Researcher: The target is small ribosomal subunit protein eS17 from the TACK group of archaea, and the binder is a nanobody.

Target sequence: MGKVRIGLVKRTARKLVEMYPDIFTEDFEHNKRIVSQLIETPSKKLRNQIAGYVTRLIRLYKRTGELQYLIEQQHAEEFRAALFQQQQEQPSGQAEQQSQQTQ

Starting nanobody: QVQLQESGGGLVQPGGSLRLSCAASGSISGYLLLGWYRQPPGKQREWVATILQDGYTIYADSVKGRFAISRDNAKNTVYLQMNDLKPEDTAVYYCNARDLVSDSWGQGTQVTVSS

What is the site like?

Modeller: It is mostly helical. Target residues Y20, I23, I34 and L38 offer hydrophobic surface, alongside the polar or charged D22, H30, R33, Q37 and E78. Numbering is sequential along each chain, without an antibody scheme. All structures and outcomes here are predictions, with no measured affinities behind them.

Researcher: The first trial is L32I+I58V, in CDR1 and CDR2. How does it fare?

Modeller: It scores above the start and becomes the parent, the design on which further changes are made. The start cannot be placed reliably on the target, whereas now I32 rests against target L38 and V58 against target H30. Both positions stay hydrophobic, so shape may be what matters, but neither change can be credited alone.

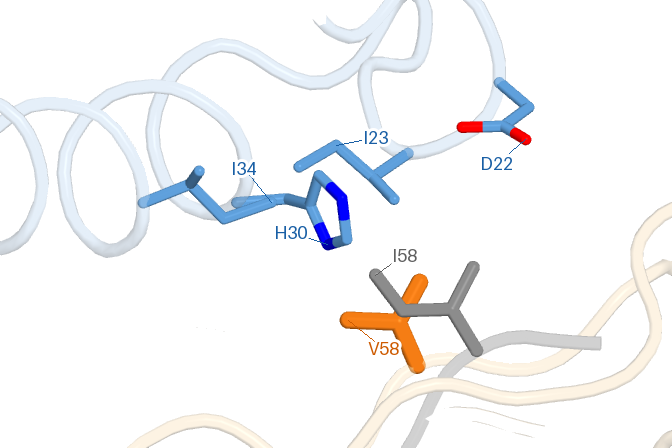
I58V with target D22, I23, H30 and I34, showing the old side chain in gray, the new one in orange and target residues in blue. Each close-up shows one of several predicted models, with close polar atoms joined by dashes; some don't hold up in repeat predictions, and the text doesn't count them.

Researcher: What about R98N, in CDR3?

Modeller: That scores far above the parent and is carried forward. Arginine lies against target Y20 and forms a salt bridge with target E78, while asparagine only grazes Y20. The nanobody shifts: its I32 meets target Q37, its V58 reaches target I23, and its R45 takes over the salt bridge. Binder L33, Y37 and Q44 lose contacts with target I23, D22 and E72, respectively. The shorter side chain probably permits a better overall fit.

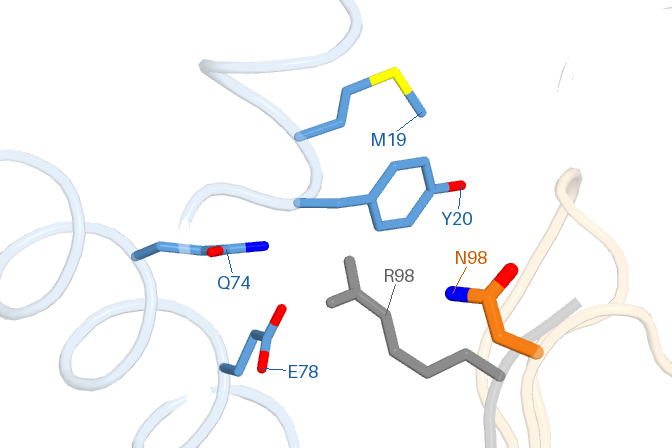
R98N with target M19, Y20, Q74 and E78.

Researcher: And Y56E+L100I?

Modeller: The pair scores far below the parent. In the parent, Y56 hydrogen-bonds to target H30 and lies across H30, R33 and I34, while binder L100 covers target Y20 and L38. The variant has no reliable placement. Losing the ring or altering the branching could each be responsible.

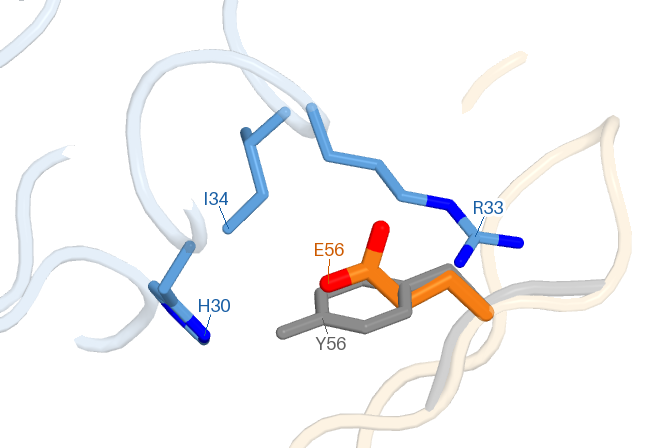
Y56E laid onto the parent's pose, with target H30, R33 and I34.

Researcher: What does I32M do?

Modeller: It scores below the parent. Isoleucine sits against target Q37, which methionine only brushes, and binder L33 loses its contact with target L38. The longer, more flexible chain seems to fit less snugly.

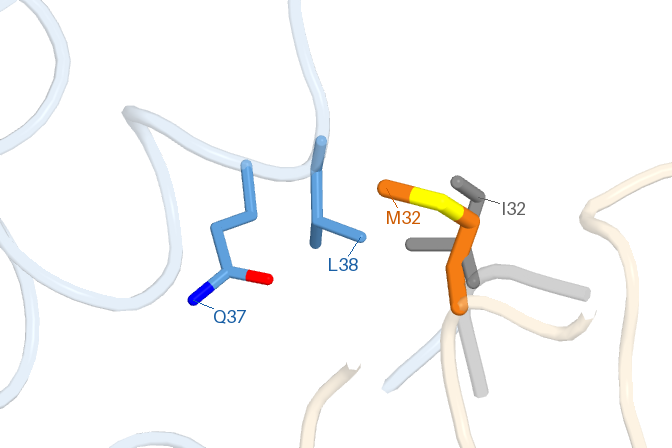
I32M with target Q37 and L38.

Researcher: How about N98L?

Modeller: Leucine scores far below the parent. Asparagine's light touch on target Y20 gives way to an uncertain complex. The two residues are similar in size, so the polar amide may matter, though that faint contact does not explain the drop.

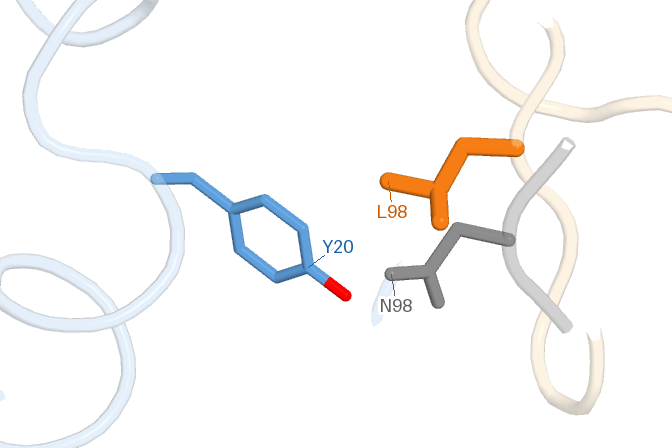
N98L with target Y20.

Researcher: What happens with I32N+N98R?

Modeller: Together they score far below the parent. N32 swaps packing against target Q37 for a hydrogen bond to its backbone, and R98 leans on target Y20 and forms a salt bridge with D22. Binder L33 and Y37 regain their earlier contacts, but CDR2 suffers: D54 loses its backbone hydrogen bond to target Q37, Y56 leaves target I34, and V58 leaves target I23. The new polar bonds apparently cannot make up for that.

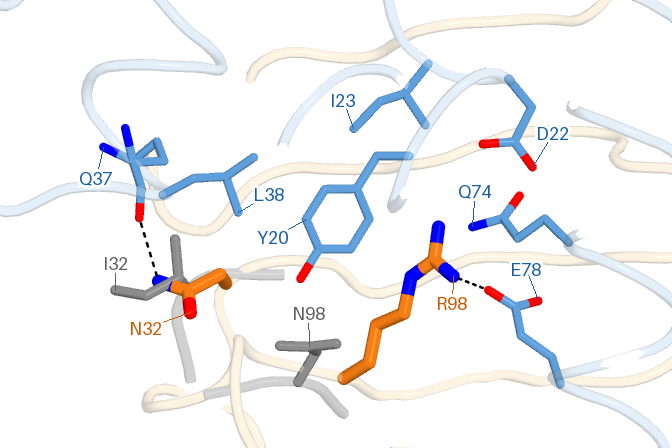
I32N+N98R with target Y20, D22, I23, Q37, L38, Q74 and E78.

Researcher: And Y56D?

Modeller: It scores far below the parent and cannot be placed with confidence. Aspartate might seem a partner for target R33, but it is probably too short to replace a ring spanning target H30, R33 and I34.

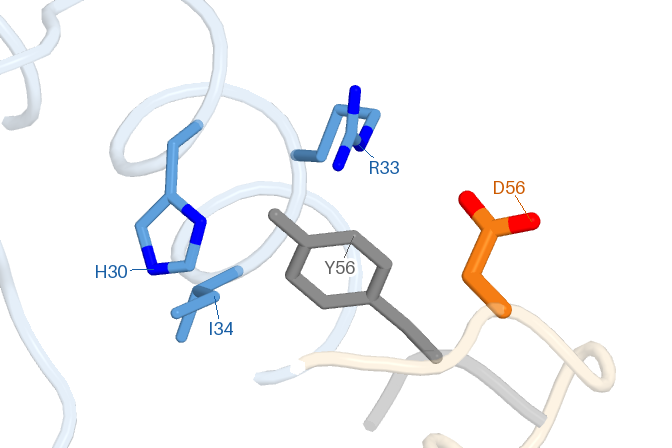
Y56D with target H30, R33 and I34.

Researcher: How does N98F compare?

Modeller: Phenylalanine scores far below the parent. A ring could in principle stack on target Y20, which asparagine only skims, yet no dependable pose emerges. Taken with leucine and arginine, this suggests the position suits something small and polar.

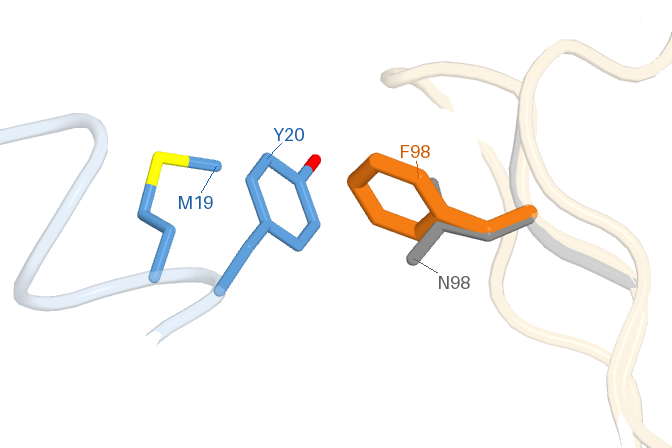
N98F laid onto the parent's pose, with target M19 and Y20.

Researcher: What about L33V+L52F?

Modeller: That trial scores far below the parent, and its placement is uncertain. The parent's L33 nestles against target Y20 and L38, and its L52 against target I34 and Q37. Valine may fall short or phenylalanine may crowd the helix; the trial cannot separate them.

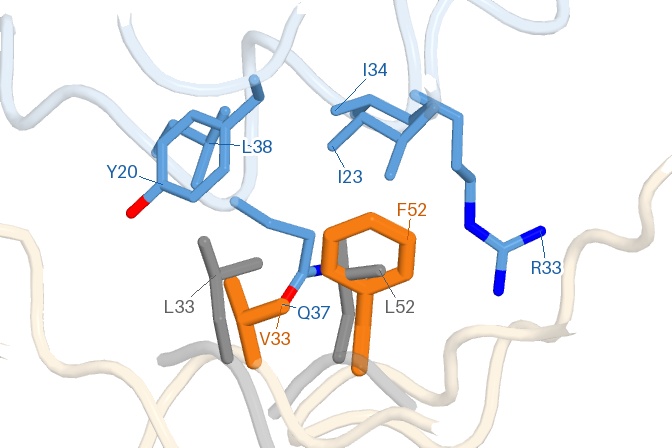
L33V+L52F with target Y20, I23, R33, I34, Q37 and L38.

Researcher: And V58T?

Modeller: Threonine scores far below the parent. Valine contacts target I23 and H30, whereas the variant finds no convincing position. Their shapes are nearly identical, so the likely cost is burying a hydroxyl where a methyl group sits.

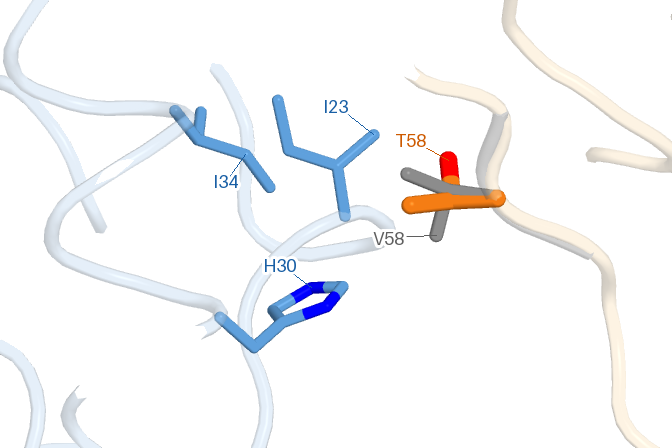
V58T laid onto the parent's pose, with target I23, H30 and I34.

Researcher: What comes of Y56W?

Modeller: It scores far below the parent, with no trustworthy pose. Tryptophan is aromatic, but it lacks tyrosine's hydroxyl and may be too bulky to reproduce the hydrogen bond to target H30 and the fit along R33 and I34.

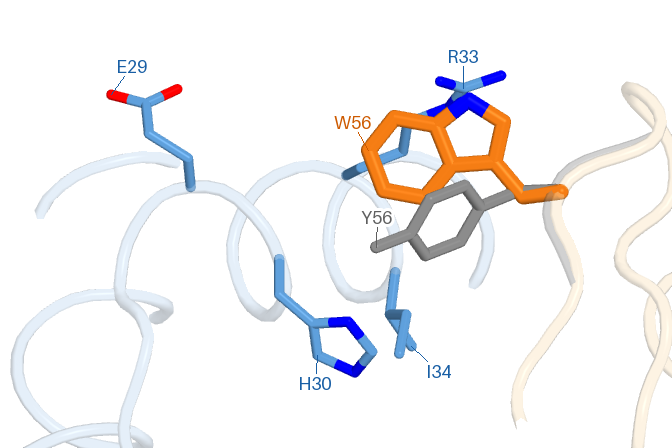
Y56W laid onto the parent's pose, with target E29, H30, R33 and I34.

Researcher: How does I32M+D103M do?

Modeller: This pair scores below the parent. D103 puts a negative charge near target E78; M103 removes it and rests against that glutamate, and binder Y37 gains contact with target H75. But M32 only grazes target Q37 and L38. Since I32M alone also scores lower, the drop cannot be pinned on D103M.

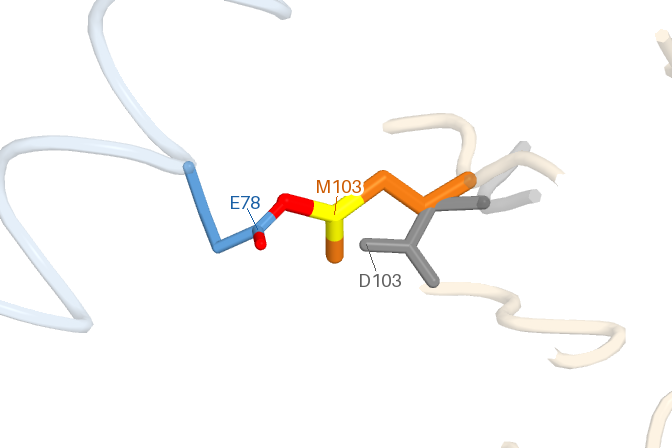
D103M with target E78.

Researcher: And L100G?

Modeller: Glycine scores far below the parent. Leucine's contacts with target Y20 and L38 vanish, and nothing lasting replaces them. The nanobody shifts, losing the salt bridge from its R45 to target E78 and the contact of its T50 with target I23. L100 looks like a hydrophobic anchor.

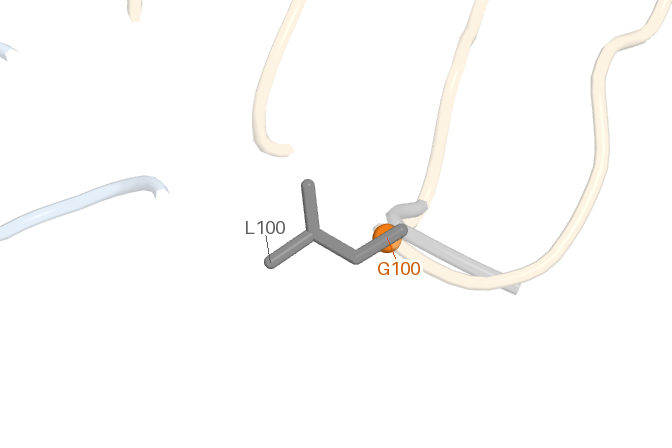
L100G, with the old binder laid onto the new pose.

Researcher: What does D103S do?

Modeller: It scores above the parent and takes its place. Serine hydrogen-bonds to target E78, where aspartate brings a like charge. Trading repulsion for a hydrogen bond plausibly outweighs the accompanying loss of binder R45's salt bridge to that glutamate.

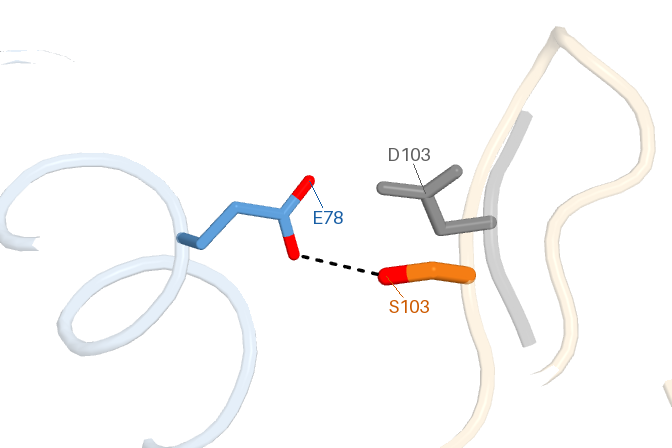
D103S with target E78.

Researcher: What about Y56D on this parent?

Modeller: Again it scores far below the parent, without a reliable placement. Tyrosine still engages target H30, R33 and I34 in this parent, and binder S103 does not appear to compensate for removing it.

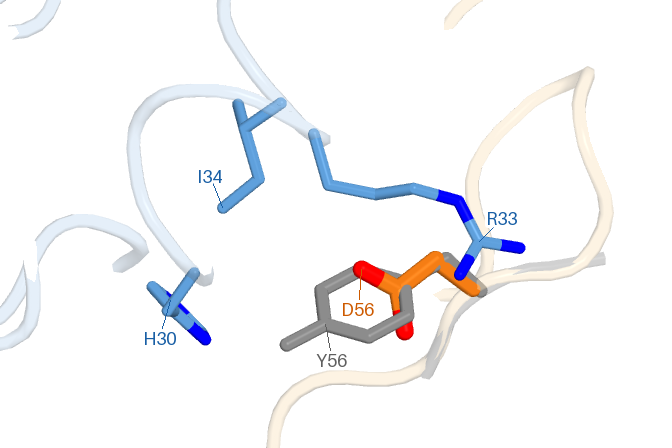
Y56D laid onto the parent's pose, with target H30, R33 and I34.

Researcher: And G30S+V101G?

Modeller: It scores about level with the parent, which stays. Neither original residue holds a lasting contact, nor does S30. G101 and binder L100 gain backbone hydrogen bonds to target Y20, and binder N98 now bonds to and rests against it, but L100 loses its packing there. The gains and the loss may cancel.

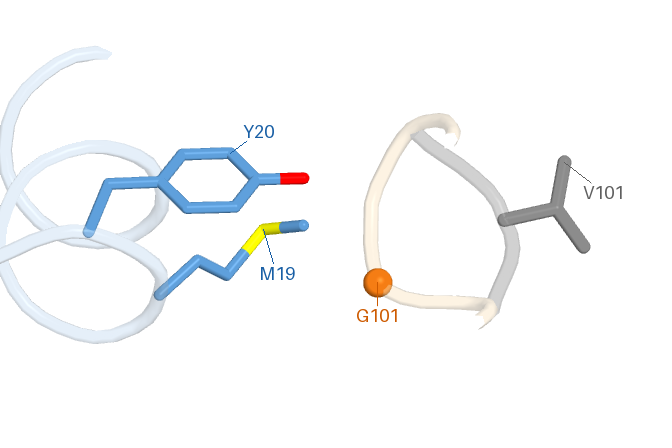
V101G, with the old binder laid onto the new pose, beside target M19 and Y20.

Researcher: How does G30S+Q53K fare?

Modeller: The pair scores much the same as the parent and is not kept. Binder position 30 again makes no persistent contact. Q53 brushes target Q37, while K53 makes a backbone hydrogen bond to it, with no evident benefit.

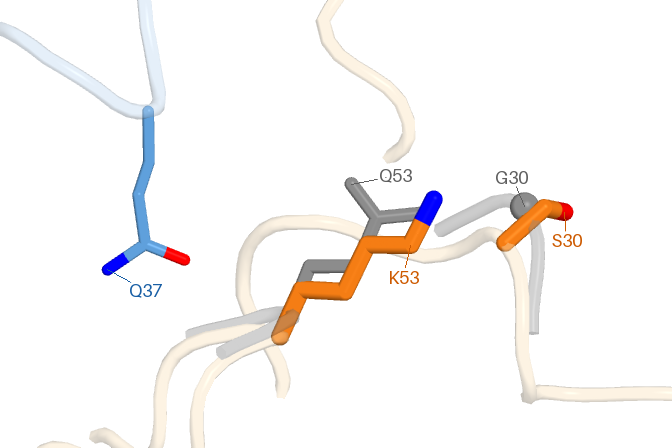
G30S+Q53K with target Q37.

Researcher: Which design is best overall?

Modeller: The one carrying L32I+I58V+R98N+D103S. It scores far above the start, and its interface is predicted with confidence.

Its sequence: QVQLQESGGGLVQPGGSLRLSCAASGSISGYILLGWYRQPPGKQREWVATILQDGYTVYADSVKGRFAISRDNAKNTVYLQMNDLKPEDTAVYYCNANDLVSSSWGQGTQVTVSS

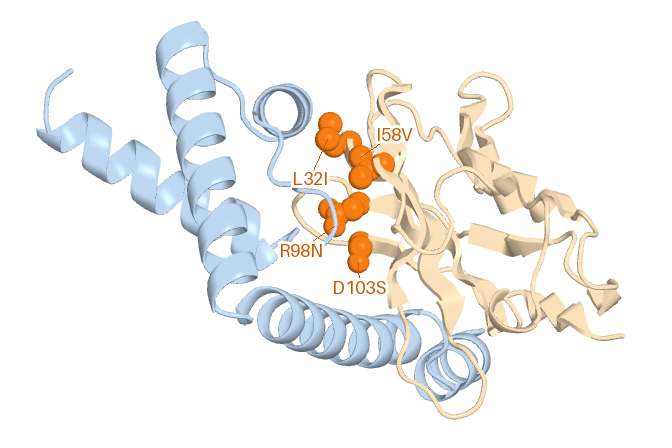
The whole final complex, with the target in pale blue, the binder in pale orange and side chains that differ from the start as orange spheres.

Researcher: So what does this target want from a binder?

Modeller: The predictions favor closely fitted aliphatic side chains: binder L33 and L100 on target Y20 and L38, binder I32 on target Q37, binder L52 on target I34 and Q37, and binder V58 on target I23 and H30. They also favor tyrosine at binder position 56, across target H30, R33 and I34, and small, neutral, polar residues at binder positions 98 and 103. Binder D54 pairs with target R33, and binder W47 and W105 meet target I23 and E78, respectively, though no trial tests them.

The predictions argue against replacing the binder's Y56, stripping the side chain from 100, or placing methionine at 32, a hydroxyl at 58, a long or hydrophobic residue at 98, or a negative charge beside target E78.